Shaping a minibinder against a cupin

A protein surface made mostly of beta strands poses a mixed chemical problem. Greasy side chains lie beside charged ones, and a partner has to cover the former without stranding the latter away from water. The target here is a cupin, possibly a single domain of the protein, and the binder is a 67-residue miniprotein.

The target sequence: MEITIKQLDEKEFHKLGIKNWPIWEKEISKFSWNYENEEQCYFIEGDATVLAKGNIYKIKKGDFVIFPKGLSTRWVILEPVKKHYKM

The starting binder: SARATLQVDGPKTEAEEDRVFDALDRLSSEEGATAYREYLEDPSRVPPELQMVFRVDRAVDEAERAQ

Structure prediction before any mutation:
């Protein structure tokens, strides 16, 4: 069970309706997050490092990220994050 | 354009994860930038927790440079 990070082409971006998803923002910080449900995210701004399942992930502006259901994570936000998300 | 996500060996224990977590705070400072330059010259010169983080940073930098 792994975090998926990819870049969307224009067609896929519009098909998903991401612009209508709610916005989440977070300042420079550290925190833990456990995903009870799958979460899809599109990062508008930010620089974050996520630790999960013995792996290190780097996430930045333009990334589309899928956090699988049941995943326990620890976050370090290095530049303030703004993202669309859907649970 | 696609960006490869590199999955690298990360912390295997809670204690190791805590050390990596603390090391990431240091990376938001000038000391972090200096340590990364040392890592690029010789990875063995930096602590293991920073080696884990810098492997990801190096891979991301290389992937972006190849685009």
């Amino acid at each position: 069970m792994e975090i998926t990070i990819k870049q969307l082409d224009e067609k896929e971006f519009h098909k998903l309706g991401i612009k209508n998803w709610p916005i989440w923002e977070k300042e420079i910080s550290k925190f833990s997050w456990n995903y009870e449900n799958e979460e899809q995210c599109y990062f508008i701004e930010g620089d974050a490092t996520v630790l999960a399942k013995g792996n290190i992930y780097k996430i930045k502006k333009g990334d589309f990220v899928i956090f699988p259901k049941g995943l326990s994570t620890r976050w370090v936000i290095l530049e303030p994050v703004k993202k669309h998300y859907k649970m | 354009s696609a960006r490869a996500t590199l999955q690298v060996d990360g912390p295997k224990t809670e204690a190791e994860e805590d050390r990596v977590f603390d090391a990431l705070d240091r990376l938001s400072s000038e000391e972090g930038a200096t340590a990364y330059r040392e890592y690029l010259e010789d990875p063995s010169r930096v602590p293991p927790e920073l080696q884990m983080v810098f492997r990801v940073d190096r891979a991301v930098d290389e992937a972006e440079r190849a685009q």

Every structure and every verdict on binding below comes from computation, not experiment. Each round makes one or more replacements in the working design, the best binder so far, and is judged against it.

Binder Phe21 sits in helix 1 of the starting design, which has no reliable pose from which to read contacts. Is the F21V variant a stronger or weaker binder? Stronger, by prediction, and it becomes the working design. Val21 rests against target Lys30 and Val76, suggesting that a compact hydrophobic group fits where an aromatic ring is too bulky.

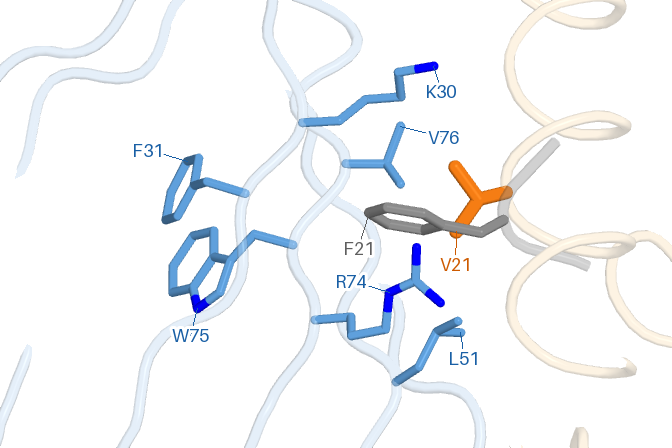
F21V near target Lys30, Arg74 and Val76, with the old side chain gray, the new one orange and target residues blue. These views use one predicted model apiece and draw its polar contacts as dashes; a bond that most other predictions lack is treated as absent in the text.

Binder Glu17, in helix 1, touches target Leu51 and forms a salt bridge with target Arg74, while binder Leu50, in helix 3, makes no lasting contact. Which way does affinity move with E17R/L50F? Sharply downward in the prediction, leaving no credible pose. An arginine facing Arg74 plausibly turns attraction into repulsion, though the two replacements cannot be judged separately.

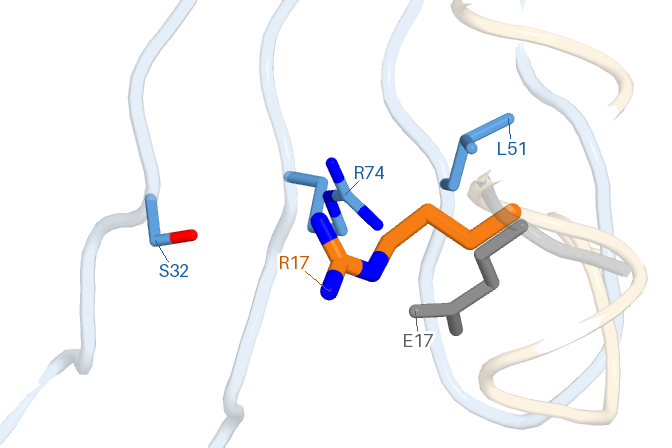
E17R, overlaid on the earlier pose, near target Leu51 and Arg74.

Binder Ala4, in a loop, only grazes target Ile5. Does A4P do anything to binding? Not really: it is predicted to be neutral, and Ala4 stays. Pro4 has no steady contact, and binder Arg3 no longer lies near the like charge of target Lys60. Both differences may be marginal.

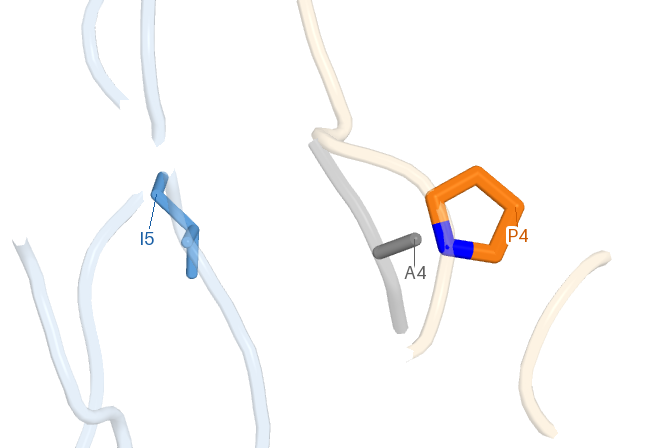
A4P beside target Ile5.

Binder Pro11, a loop residue, lies against target Ile56. What is the effect of P11H? Very unfavourable: predicted binding suffers badly, and no dependable pose remains. Proline may supply both a fixed backbone bend and a snug nonpolar contact that histidine cannot match.

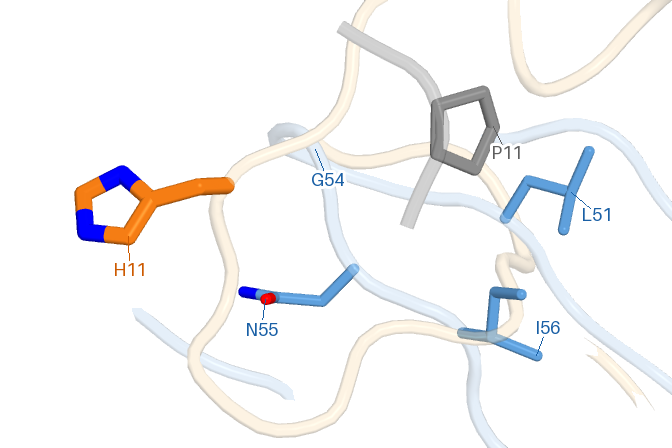
P11H, overlaid on the earlier pose, near target Leu51 and Ile56.

In binder helix 1, Asp25 forms a salt bridge with target Lys30, and Arg26 has no regular partner on the target. Does D25M/R26S improve or worsen binding? It greatly improves predicted binding, and both replacements are carried forward. Met25 spreads over target Ser29, Lys30 and Val76, while Ser26 stays unengaged. Binder Asp22 takes over the bridge to Lys30, and binder Pro11 reaches target Leu51. Extra nonpolar contact with the charge still paired is a likely explanation, but neither replacement is tested alone.

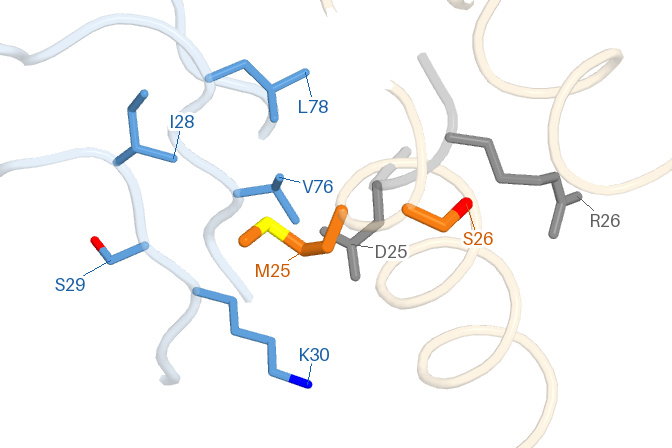
D25M/R26S with target Ser29, Lys30 and Val76.

Binder Gly10, in the loop, shares a backbone hydrogen bond with target Gly54. Is G10A beneficial, detrimental or neutral? Detrimental, as computed. Ala10 touches Gly54 without that bond. Binder Asp57 gains contact with target Lys58, but the binder loop loses the hydrogen bonds from Thr5 to target Ile5 and Val8 to target Ile56, and Pro11 leaves target Leu51. Even a methyl group seems to disturb the loop.

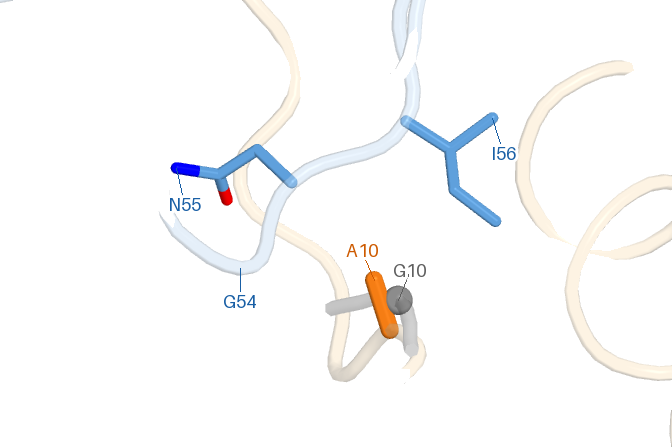
G10A beside target Gly54, Asn55 and Ile56.

The working design thus keeps Gly10 and its bond to target Gly54. Does the G10Q variant bind more strongly or more weakly? Far more weakly, the prediction says. Gln10 leans on target Gly54 and Asn55, and binder Asp57 again meets target Lys58. However, the hydrogen bonds from binder positions 5, 8 and 10 disappear, and binder Gln7 leaves Asn55. Side-chain contact apparently cannot make up for backbone pairing.

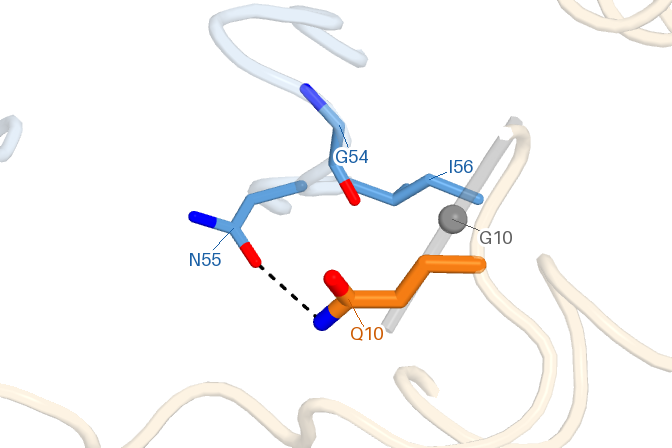
G10Q beside target Gly54, Asn55 and Ile56.

Next door in the binder loop, Asp9 brushes target Gly54, Asn55 and Ile56. Where does affinity go with D9P? Upward in the model, and Pro9 is kept. It brushes the same residues, and binder Gln7 loses contact with Asn55, so the contacts do not explain the gain. Proline may hold the loop closer to its bound shape.

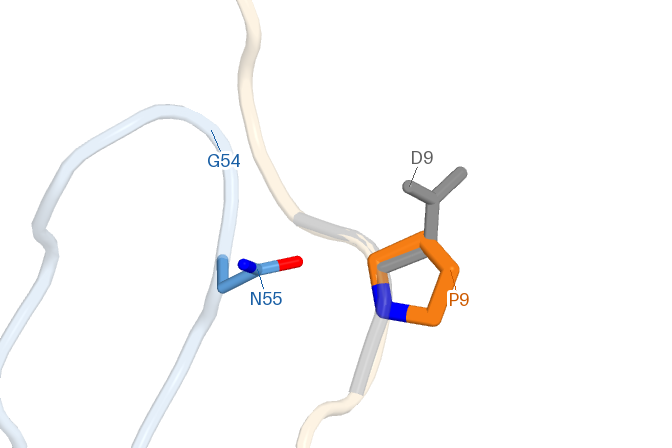
D9P near target Gly54 and Asn55.

Binder Val56, in helix 3, sits against target Ile56 and Lys58. Does V56A change binding at all? Yes, it strengthens predicted binding and joins the working design. Ala56 keeps both contacts, and binder Asp57 now settles against Lys58. The smaller side chain probably lets the helix sit closer.

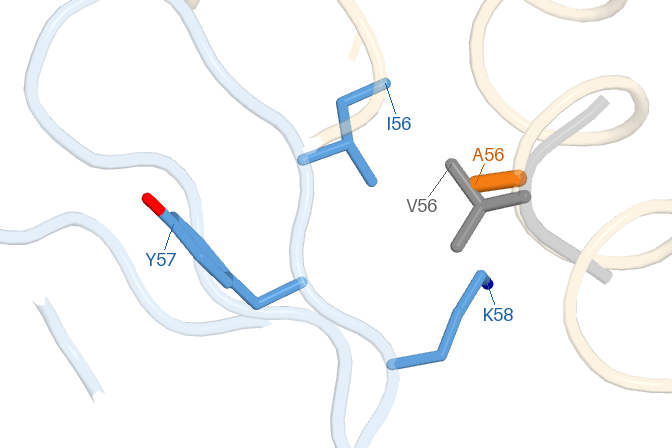
V56A facing target Ile56, Tyr57 and Lys58.

Binder Gly10, now beside Pro9, still bonds to target Gly54. What effect does G10A have in this setting? A strongly unfavourable one for modelled binding. Ala10 keeps the backbone bond this time and touches target Gly54, Asn55 and Ile56. Yet binder Pro11 leaves target Leu51, and binder Lys12 loses its hydrogen bond to the Gly54 backbone. Glycine's value therefore seems to lie in the shape it allows the whole loop, beyond any single bond.

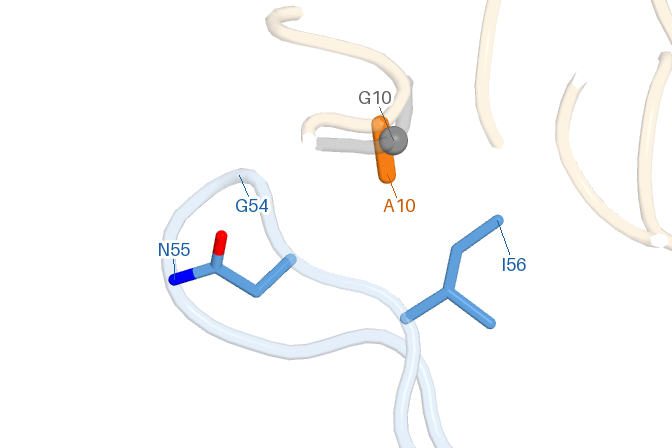
G10A with target Gly54, Asn55 and Ile56.

Binder Pro11 now nestles against both Leu51 and Ile56 of the target. Does P11L improve or worsen binding? It greatly worsens predicted binding, leaving no convincing pose. Leucine is nonpolar yet fares like histidine, which points to proline's ring shape and backbone constraint as the important features.

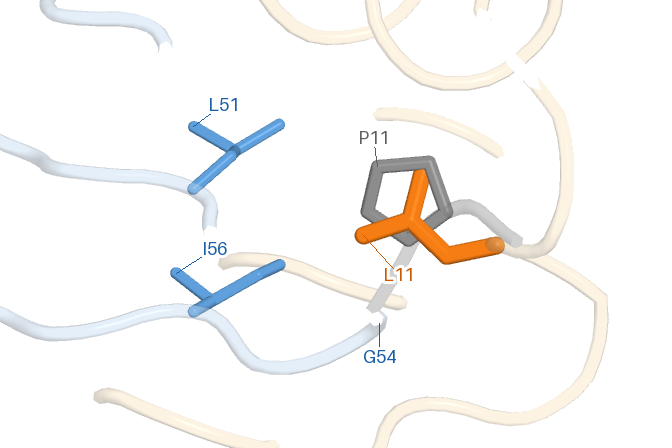
P11L near target Leu51, Gly54 and Ile56.

Binder Gly10 remains paired with the backbone of target Gly54. Which describes G10Y: beneficial, detrimental or neutral? Severely detrimental in the calculation, which finds no reliable pose. A position that accepts neither alanine nor glutamine is unlikely to accommodate an aromatic ring.

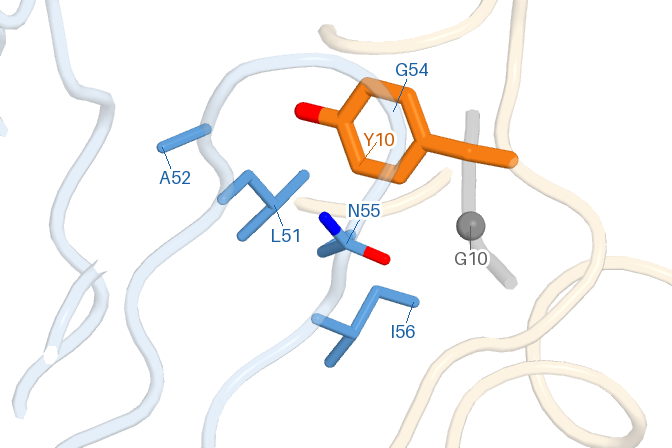
G10Y among target Leu51, Gly54, Asn55 and Ile56.

Binder Asp57, in helix 3, lies against target Lys58 and forms a salt bridge with it. Is the D57Q variant a stronger or weaker binder? Neither: it is predicted to be about on par, and Asp57 stays. Gln57 only skims Lys58, so this bridge seems to add little, perhaps because water competes for both charges.

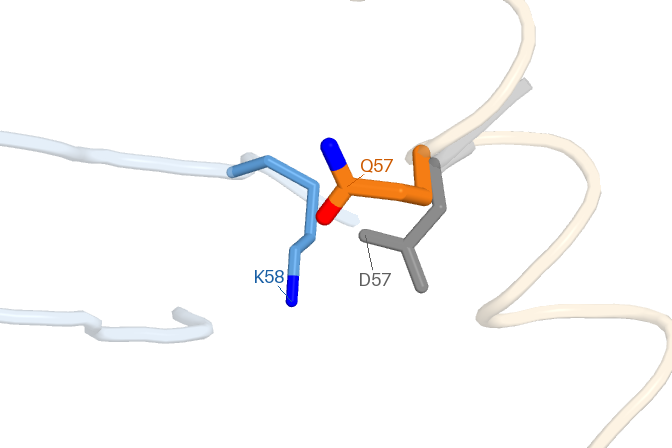
D57Q beside target Lys58.

Binder Leu6, in the loop, lightly touches target Ile56 and Tyr57, while binder Met25 covers target Ser29, Lys30 and Val76. In which direction does L6G/M25R move affinity? Steeply downward, as computed, and no trustworthy pose remains. Glycine may slacken the loop, and arginine brings a positive charge near Lys30. Either or both could be responsible.

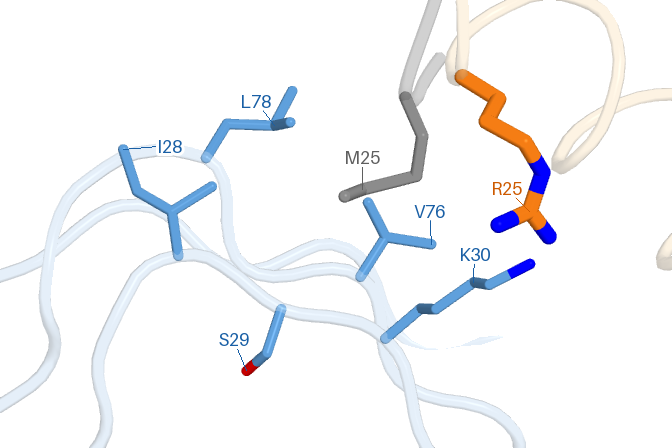
M25R, overlaid on the earlier pose, near target Ser29, Lys30 and Val76.

Binder Ala56 contacts target Ile56 and Lys58. Does A56G make any difference? Yes, it greatly weakens predicted binding. Gly56 scarcely reaches Lys58. Although binder Val8 gains packing against target Ile56, binder Thr5, Gln7 and Leu24 lose contact with target Tyr57, Glu2 and Thr49, respectively. Alanine appears to be the best size tried, since glycine removes the contact surface and may also loosen the helix.

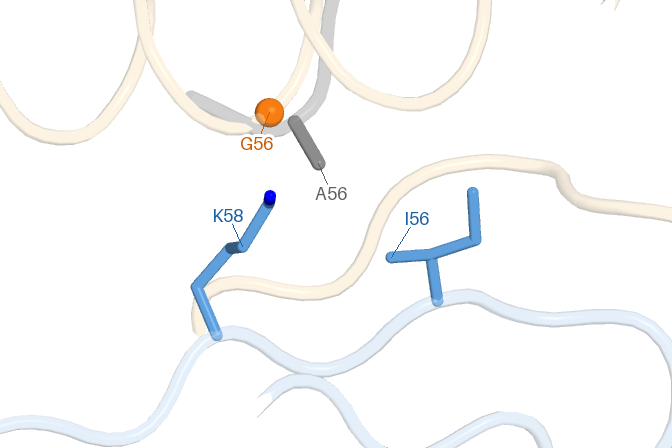
A56G facing target Ile56 and Lys58.

Binder Gly32, in helix 2, has no consistent contact with the target. How does G32R affect binding? Favourably: predicted binding improves, and Arg32 is carried forward. It lies along target Leu78 and forms a salt bridge with target Glu79. Binder Leu24 also reaches Leu78, and binder Ser29 hydrogen-bonds to Glu79. Arginine's long stem and charged tip seem well matched to this greasy and acidic pair, and replacing glycine may steady the helix.

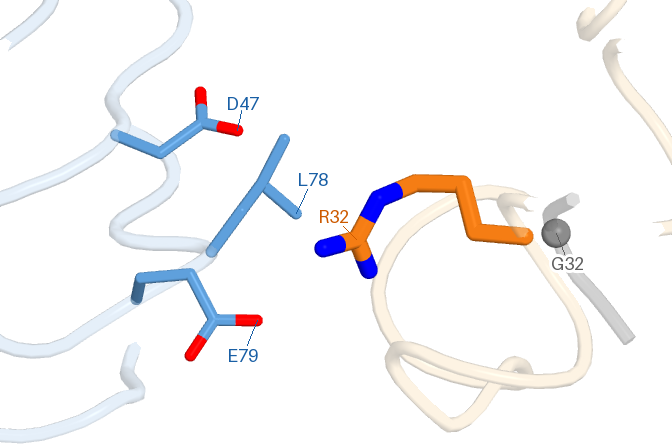
G32R near target Asp47, Leu78 and Glu79.

Binder Thr5, in the loop, touches target Thr4 and hydrogen-bonds to the backbone of target Ile5. Does T5L improve or worsen binding? Neither; it looks neutral in the model, and Thr5 stays. Leu5 holds no lasting contact, suggesting that this end of the loop contributes little.

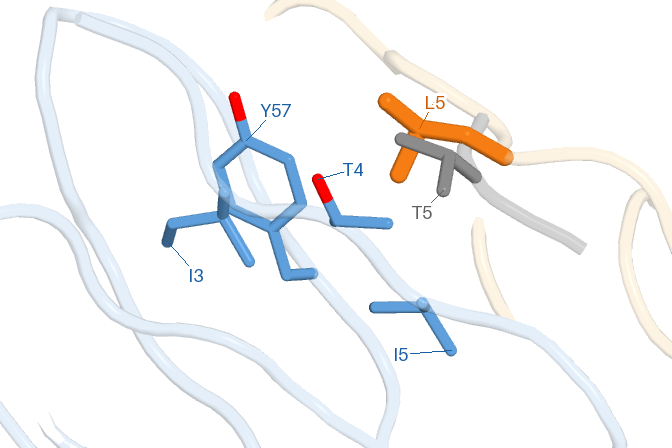
T5L near target Thr4, Ile5 and Tyr57.

The best design overall carries D9P/F21V/D25M/R26S/G32R/V56A. It has a confidently modelled interface and is predicted to bind far better than the start.

Its sequence: SARATLQVPGPKTEAEEDRVVDALMSLSSEERATAYREYLEDPSRVPPELQMVFRADRAVDEAERAQ

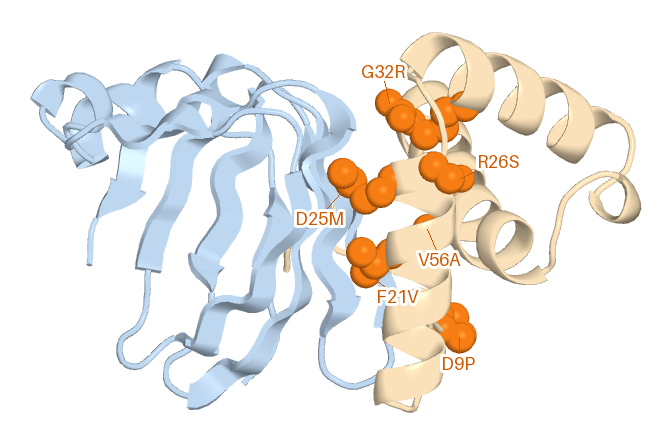
The final complex, with the target pale blue, the binder pale orange and side chains that differ from the start as orange spheres.

The predictions favour a binder loop that pairs its backbone with target Ile56 and Gly54 through binder Val8 and Gly10. That loop does best with glycine at position 10 and proline on either side, Pro11 resting on target Leu51 and Ile56. On binder helix 1, they favour compact Val21 and, as tested alongside Ser26, nonpolar Met25 over target Lys30 and Val76. Acidic binder residues flank this patch, with Glu17 and Asp18 facing target Arg74 and Asp22 facing Lys30. Binder position 32 suits an arginine that reaches target Leu78 and Glu79, and position 56 suits an alanine against target Ile56 and Lys58.

Binder positions 4, 5 and 57 tolerate the replacements tried. The predictions argue against a side chain at 10, losing proline at 11, an aromatic ring at 21 and glycine at 56. Less certainly, since those replacements come in pairs, they also disfavour positive charge facing target Arg74 or Lys30.